Scientist: A tyrosine on one of the target's loops stands out in this site. The target is an RNA-binding protein from Chloroflexota, possibly just one domain, and its partner is a 91-residue minibinder.

Target: MTFQLTLHLKREHFEQIERGEKEFDFRLKTPYWQKHLINKEYKTIRLLCGYPKRGEKSREMLVRYRGWLPKIILHPHFGKKPVHVFAIRVHDRIQ

Starting binder: GELEKEIIVRVKEKLLERNEIIEPELLDELEEQIAKALFIGIIDEEGIANVFMKFYGLSSKKELIKALGKFFNSFLKVFEEVIEEVKKELQ

A model of the two together, with the target as the first chain:
Amino acid sequence: MTFQLTLHLKREHFEQIERGEKEFDFRLKTPYWQKHLINKEYKTIRLLCGYPKRGEKSREMLVRYRGWLPKIILHPHFGKKPVHVFAIRVHDRIQ
Amino acid sequence: GELEKEIIVRVKEKLLERNEIIEPELLDELEEQIAKALFIGIIDEEGIANVFMKFYGLSSKKELIKALGKFFNSFLKVFEEVIEEVKKELQ
């Protein structure tokens, strides 16, 4: 039941992954993401473009779960200050 | 019903378009608060703040404060836009 991680993406990031241009999806190291990522095992990630309706296959993608790396990035939306993130690997596409 | 779910999705999509720092999963956690504002007319500020605090935690206080401010700056306008759109569609 918990072998699939679901990630909602903004359209630009979804399309970058679809085109093979984006290796990682970054998420702030918050309690929400710590709960969903630390000591969790998944087999697949279901990537969703925004909030697709059921049957909108063009707005979803399946990738193999390959874990995450801890990273510090200069996030443009947080005043270009160093922030801790989970860098989730999203390039190993199944479909 | 299905119309109510569609209106909530429309609100979430507009909030994402206006706020690059707001994560979609945060808006999923806010669905009850969004529904209260849209369908009952109650803006549950304490409930909204509680969802933000659970999502971001104390270790991300600066990010929490910025995201919460961006949410409130845009939420009422998005609410008004969606209501106006729905009114026109029902004419």

How do they meet?

Colleague: That tyrosine is the target's Y51, met by the binder's K12, E13 and P24. Elsewhere, binder E23 and E25 reach the target's W33, and binder I21 rests against its H77. All structures and outcomes here are computational estimates, and none has been measured. Each round is compared with the baseline, the best design so far.

Scientist: What does E23S do, in the binder's loop after helix 1?

Colleague: It ranks far lower, so the starting design remains the baseline. E23 hydrogen-bonds to the target's W33, whereas the serine variant has no reliable predicted placement. Serine is probably too short to reach the indole NH, and it lacks the charge that makes glutamate a strong acceptor.

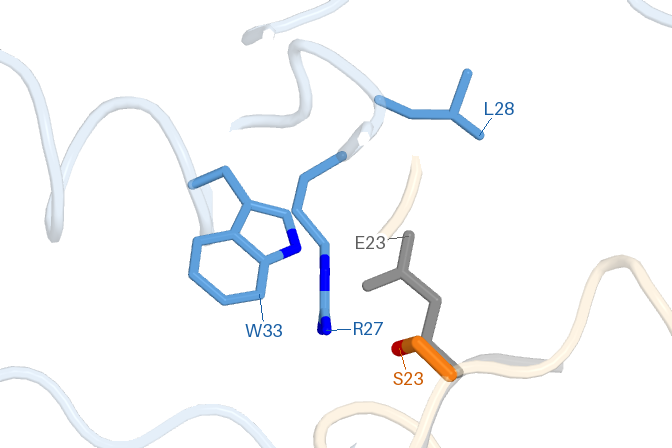
E23S near target R27, L28 and W33, with the old side chain gray, the new one orange and target residues blue. Here and below, any dashes link polar atoms that lie close in one sampled model; the text goes by what most predictions agree on, which may be fewer bonds.

Scientist: And E63Y, K66Y and E81K, all in helix 4?

Colleague: Together they score above the baseline and are carried forward. None touches the target consistently, before or after. Elsewhere, binder E23 gains a hydrogen bond to the backbone of target L28, binder Y56 packs against that leucine, and binder D28 hydrogen-bonds to target Y51. The effect looks indirect, and no single replacement can be credited.

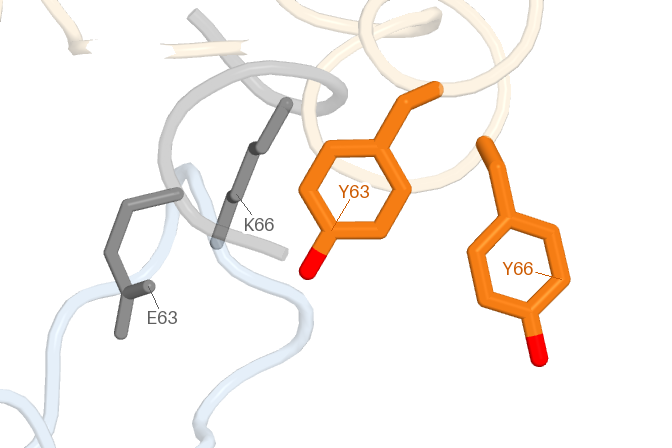
K66Y and E63Y, with the old binder overlaid on the new pose and no target residue near enough to draw.

Scientist: What about Y56E, in helix 3?

Colleague: That is predicted to destabilize the complex greatly, and it is dropped. Y56 lies against the target's L28, and with glutamate the binder finds no convincing position. A charged group is presumably a poor neighbor for that nonpolar side chain.

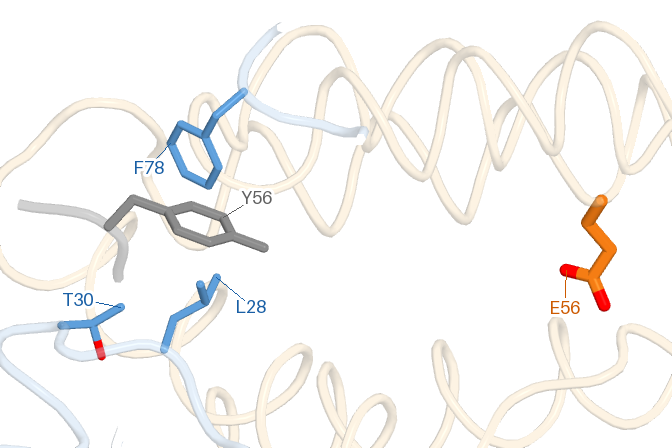
Y56E overlaid on the baseline pose, with target L28, T30 and F78.

Scientist: How do E23K and P24L fare, where the loop enters helix 2?

Colleague: They score far below the baseline. E23 hydrogen-bonds to the target's W33 and L28 backbone, while P24 packs against target H8 and bonds through its backbone to Y51. The variant's docking is uncertain. Lysine cannot accept those bonds, and leucine lacks proline's rigidity, so either could be responsible.

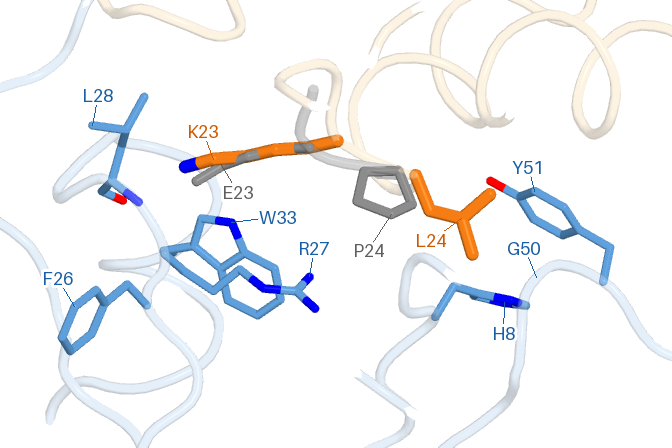
E23K and P24L overlaid on the baseline pose, with target H8, R27, L28, W33 and Y51.

Scientist: What happens with K12S, in helix 1?

Colleague: It ranks much lower, with no dependable pose. K12 lies against the target's Y51. Lysine's long hydrocarbon stem can cover an aromatic ring, and serine probably leaves that surface bare.

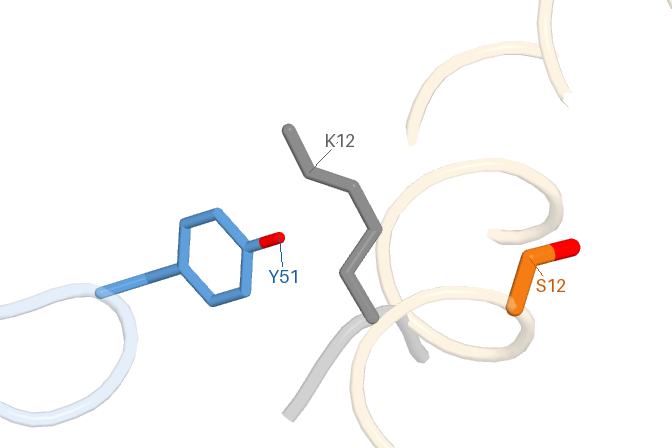
K12S overlaid on the baseline pose, beside target Y51.

Scientist: And E13D with I21T and L27N?

Colleague: The combination is predicted to destabilize the complex severely. In the baseline, E13 packs against the target's G50 and Y51, hydrogen-bonds to the Y51 backbone and forms a salt bridge with R59. Binder I21 covers target P76 and H77, and binder L27 grazes Y51. The variant cannot be placed reliably. Lost reach or lost nonpolar surface could matter, but the three aren't separable.

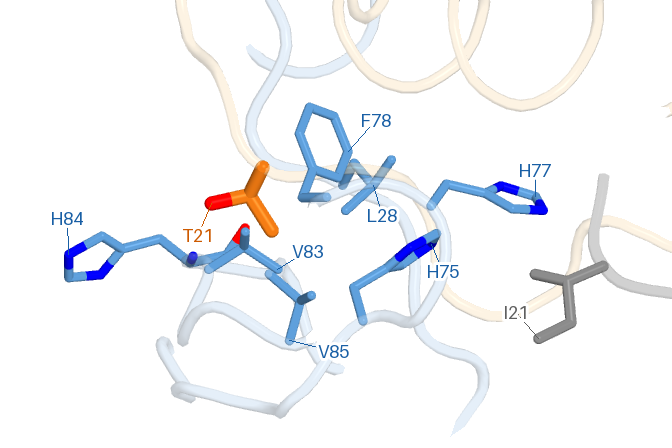
I21T overlaid on the baseline pose, with target residues including L28, H75, H77 and F78.

Scientist: What comes of E13R, E20Q and D28E?

Colleague: They rank lower and aren't kept. R13 preserves the packing and backbone bond with target Y51, but loses the G50 contact and the R59 salt bridge, putting like charges near each other. Where E20 brushed target K10, Q20 makes a backbone hydrogen bond. Binder E28 keeps the bond to Y51 and adds packing, and binder E29 settles against target Y32, but binder Y56 leaves the target's L28. The losses apparently outweigh the gains.

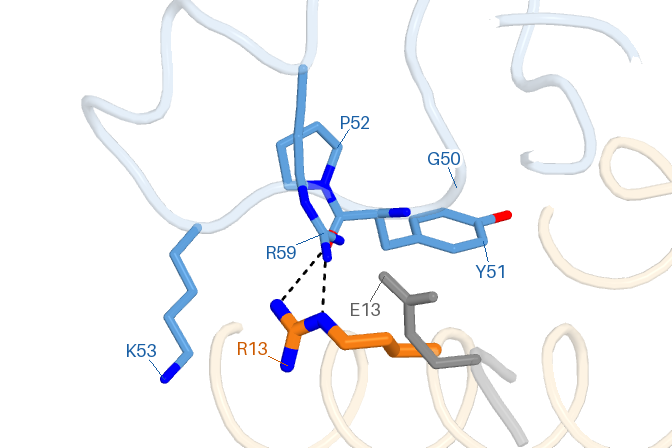
E13R with target G50, Y51, P52, K53 and R59.

Scientist: How about E25D and E29Q, in helix 2?

Colleague: The pair scores well below the baseline, by a large margin, and yields no trustworthy pose. E25 forms a salt bridge with the target's R27 and packs against Y32 and W33, while E29 only skims Y32. Aspartate keeps the charge but is a carbon shorter, so I suspect lost reach, though E29Q may contribute.

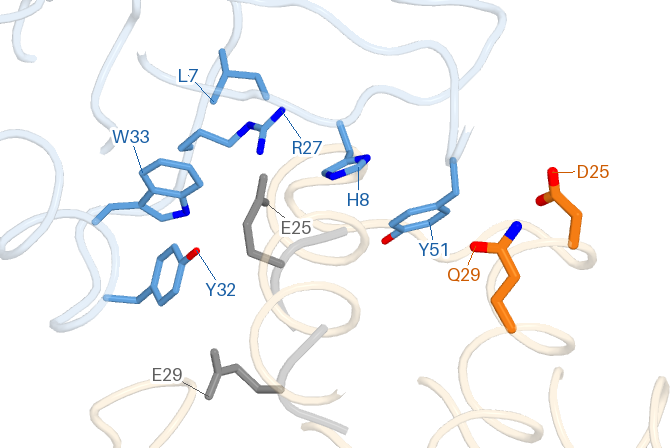
E25D and E29Q overlaid on the baseline pose, with target H8, R27, Y32, W33 and Y51.

Scientist: What does Y56F do?

Colleague: It ranks far lower, and its placement is unresolved. Phenylalanine retains the ring that meets the target's L28, removing only the hydroxyl. That hydroxyl shows no hydrogen bond to the target, so the contacts don't explain this result. Nonpolar character alone seems insufficient here.

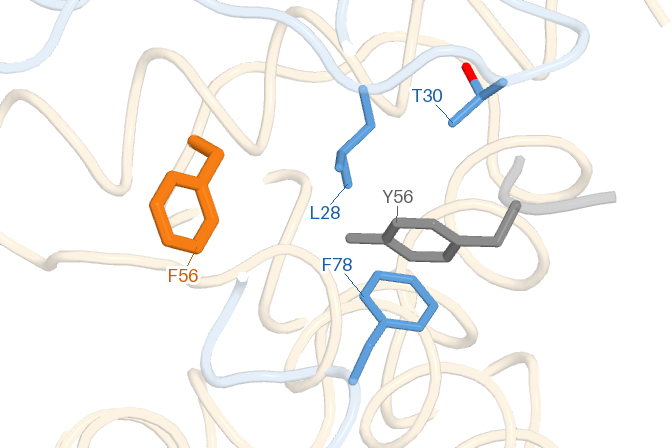
Y56F overlaid on the baseline pose, with target L28, T30 and F78.

Scientist: And N19I, in the loop, with Y63E?

Colleague: These are predicted to stabilize the complex, and they join the baseline. Binder position 19 hydrogen-bonds to target K10 through its backbone with either side chain. Position 63 returns to its original glutamate, still without steady target contact. Neither position's contacts account for the gain.

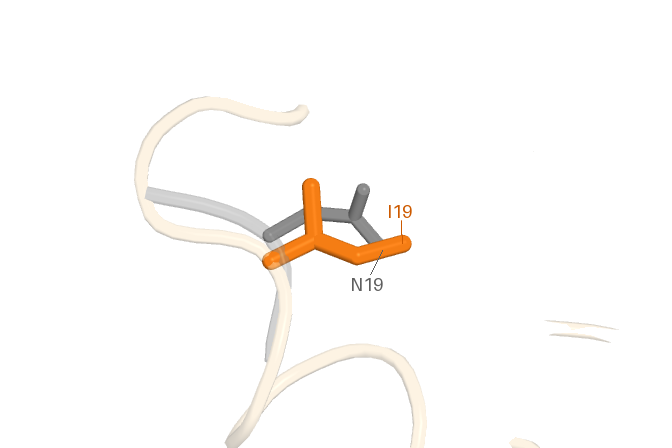
N19I, with no target residue near enough to draw.

Scientist: What about Y56L with Y66L?

Colleague: That variant falls far below the baseline in score and has no credible docking. Y56 now packs against the target's L28 and F78, and binder Y66 lightly touches target K81. Leucine offers less reach and no flat ring. Position 56 is the likelier cause, given its earlier replacements, but it isn't isolated here.

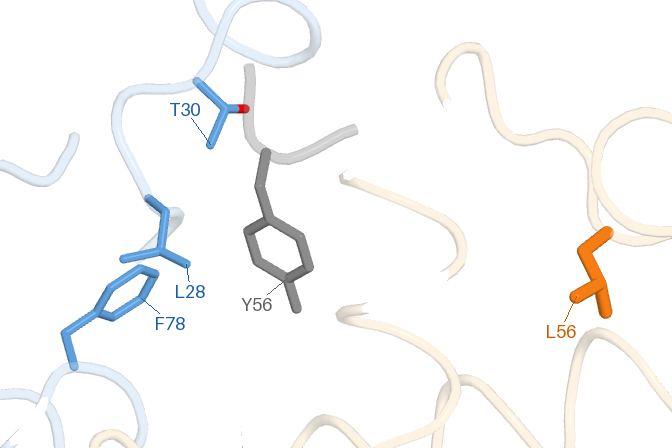
Y56L overlaid on the baseline pose, with target L28, T30 and F78.

Scientist: How do E13Y and E25D fare together?

Colleague: They are predicted to destabilize the complex greatly, leaving the pose undetermined. Tyrosine cannot reproduce E13's salt bridge with target R59. E25 now bonds to the backbone of target H8 besides meeting R27, Y32 and W33, and aspartate may not span them. Both variants containing E25D drop sharply, though each has another replacement.

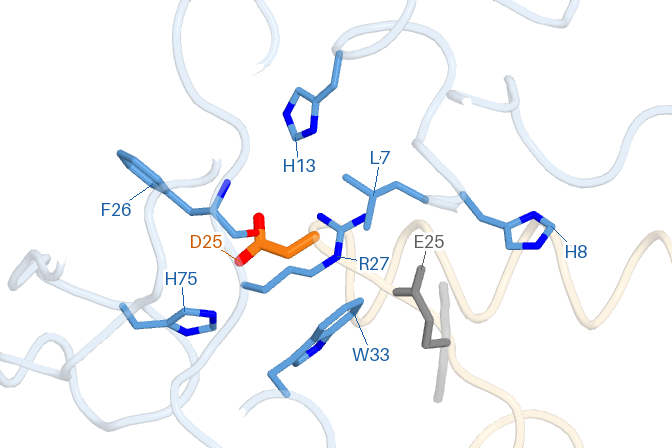
E25D overlaid on the baseline pose, with target residues including H8, R27 and W33.

Scientist: And P24A alone?

Colleague: It ranks much lower, without a reliable placement. P24 packs against the target's H8 and L9 and makes a backbone hydrogen bond to Y51. Alanine could still make that bond, so the proline ring probably matters, by filling space or by fixing the start of helix 2.

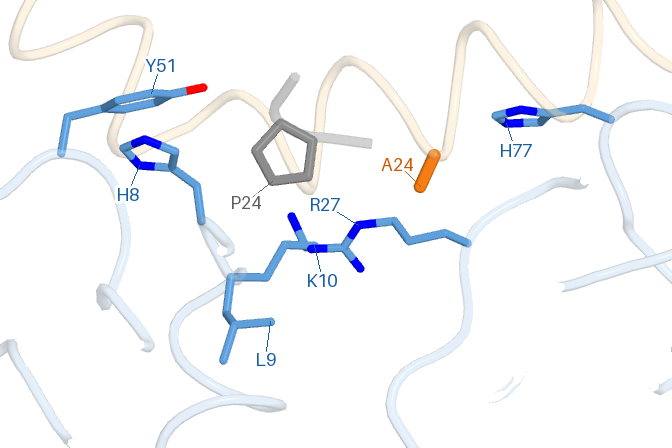
P24A overlaid on the baseline pose, with target H8, L9, K10, R27, Y51 and H77.

Scientist: What happens with I40G, further along helix 2?

Colleague: It scores above the baseline and is carried forward. Neither residue has steady contact with the target, and binder Y56 even loses its packing against target F78. Glycine might let the binder's fold adjust, but the contacts offer no explanation.

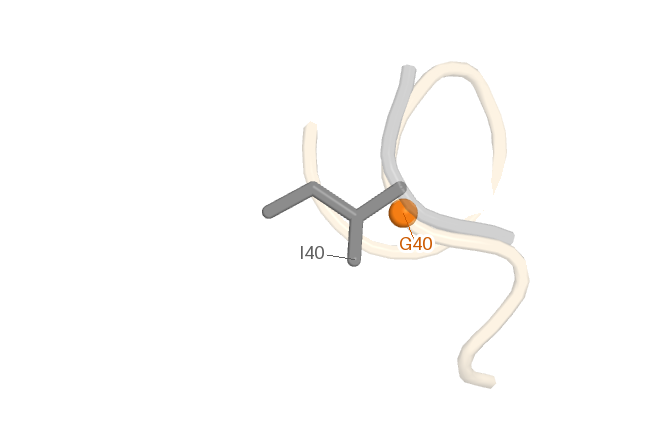
I40G, with no target residue near enough to draw.

Scientist: What about E13V and L16H, in helix 1?

Colleague: They rank lower, so the baseline stands. V13 still packs against target Y51 but gives up the backbone bond and the R59 salt bridge. H16 keeps leucine's contacts with target K10 and Y51. Binder Y56 regains target F78, while binder P24 loses target L9 and binder E25 loses its bond to the H8 backbone. Those scattered losses may explain the drop.

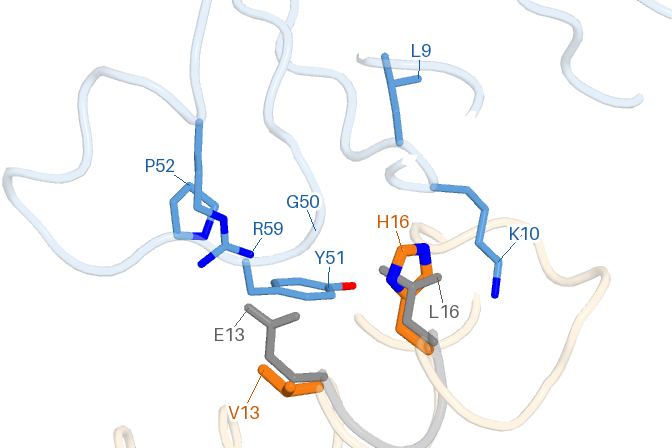
L16H and E13V with target L9, K10, G50, Y51, P52 and R59.

Scientist: And E13T with D28L?

Colleague: This pair is predicted to stabilize the complex and becomes the baseline. T13 only brushes target Y51, losing the backbone bond and the R59 salt bridge. The binder's new L28 trades aspartate's hydrogen bond to Y51 for packing against both H8 and Y51. Binder E25 also gains packing on target H8, and binder L27 on Y51. Better coverage of those rings plausibly compensates, although neither replacement appears alone. The salt bridge is evidently dispensable in this setting.

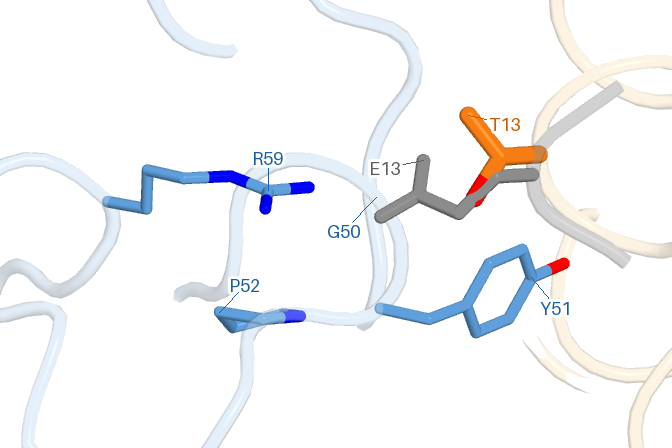
E13T with target G50, Y51, P52 and R59.

Scientist: Which design is best overall?

Colleague: That one, which ranks far higher than the start and has a confidently predicted interface. It carries E13T, N19I, D28L, I40G, K66Y and E81K.

Final binder: GELEKEIIVRVKTKLLERIEIIEPELLLELEEQIAKALFGGIIDEEGIANVFMKFYGLSSKKELIYALGKFFNSFLKVFEKVIEEVKKELQ

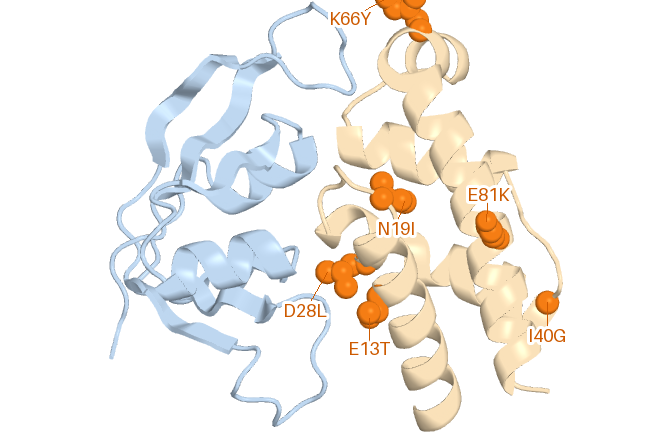
The whole final complex, with the target pale blue, the binder pale orange and side chains that differ from the start as orange spheres.

Scientist: So what does this target want from a binder?

Colleague: The predictions favor covering the target's Y51 with hydrocarbon, supplied by binder K12, L16, P24, L27 and L28. They favor proline at binder position 24, flanked by glutamates: E23 for the target's W33 and L28 backbone, and E25 for its R27 and H8 backbone. Tyrosine is preferred at binder position 56, against target L28. Nonpolar binder residues complete the modelled interface, with F55 against target Y32, and I21, L68 and F71 around target H77, though none is varied alone.

They argue against trimming binder K12, E23 or P24, or replacing Y56, even with phenylalanine. Shortening E25 looks risky too, on less direct evidence. Binder position 13 need not stay acidic, at least with leucine at 28.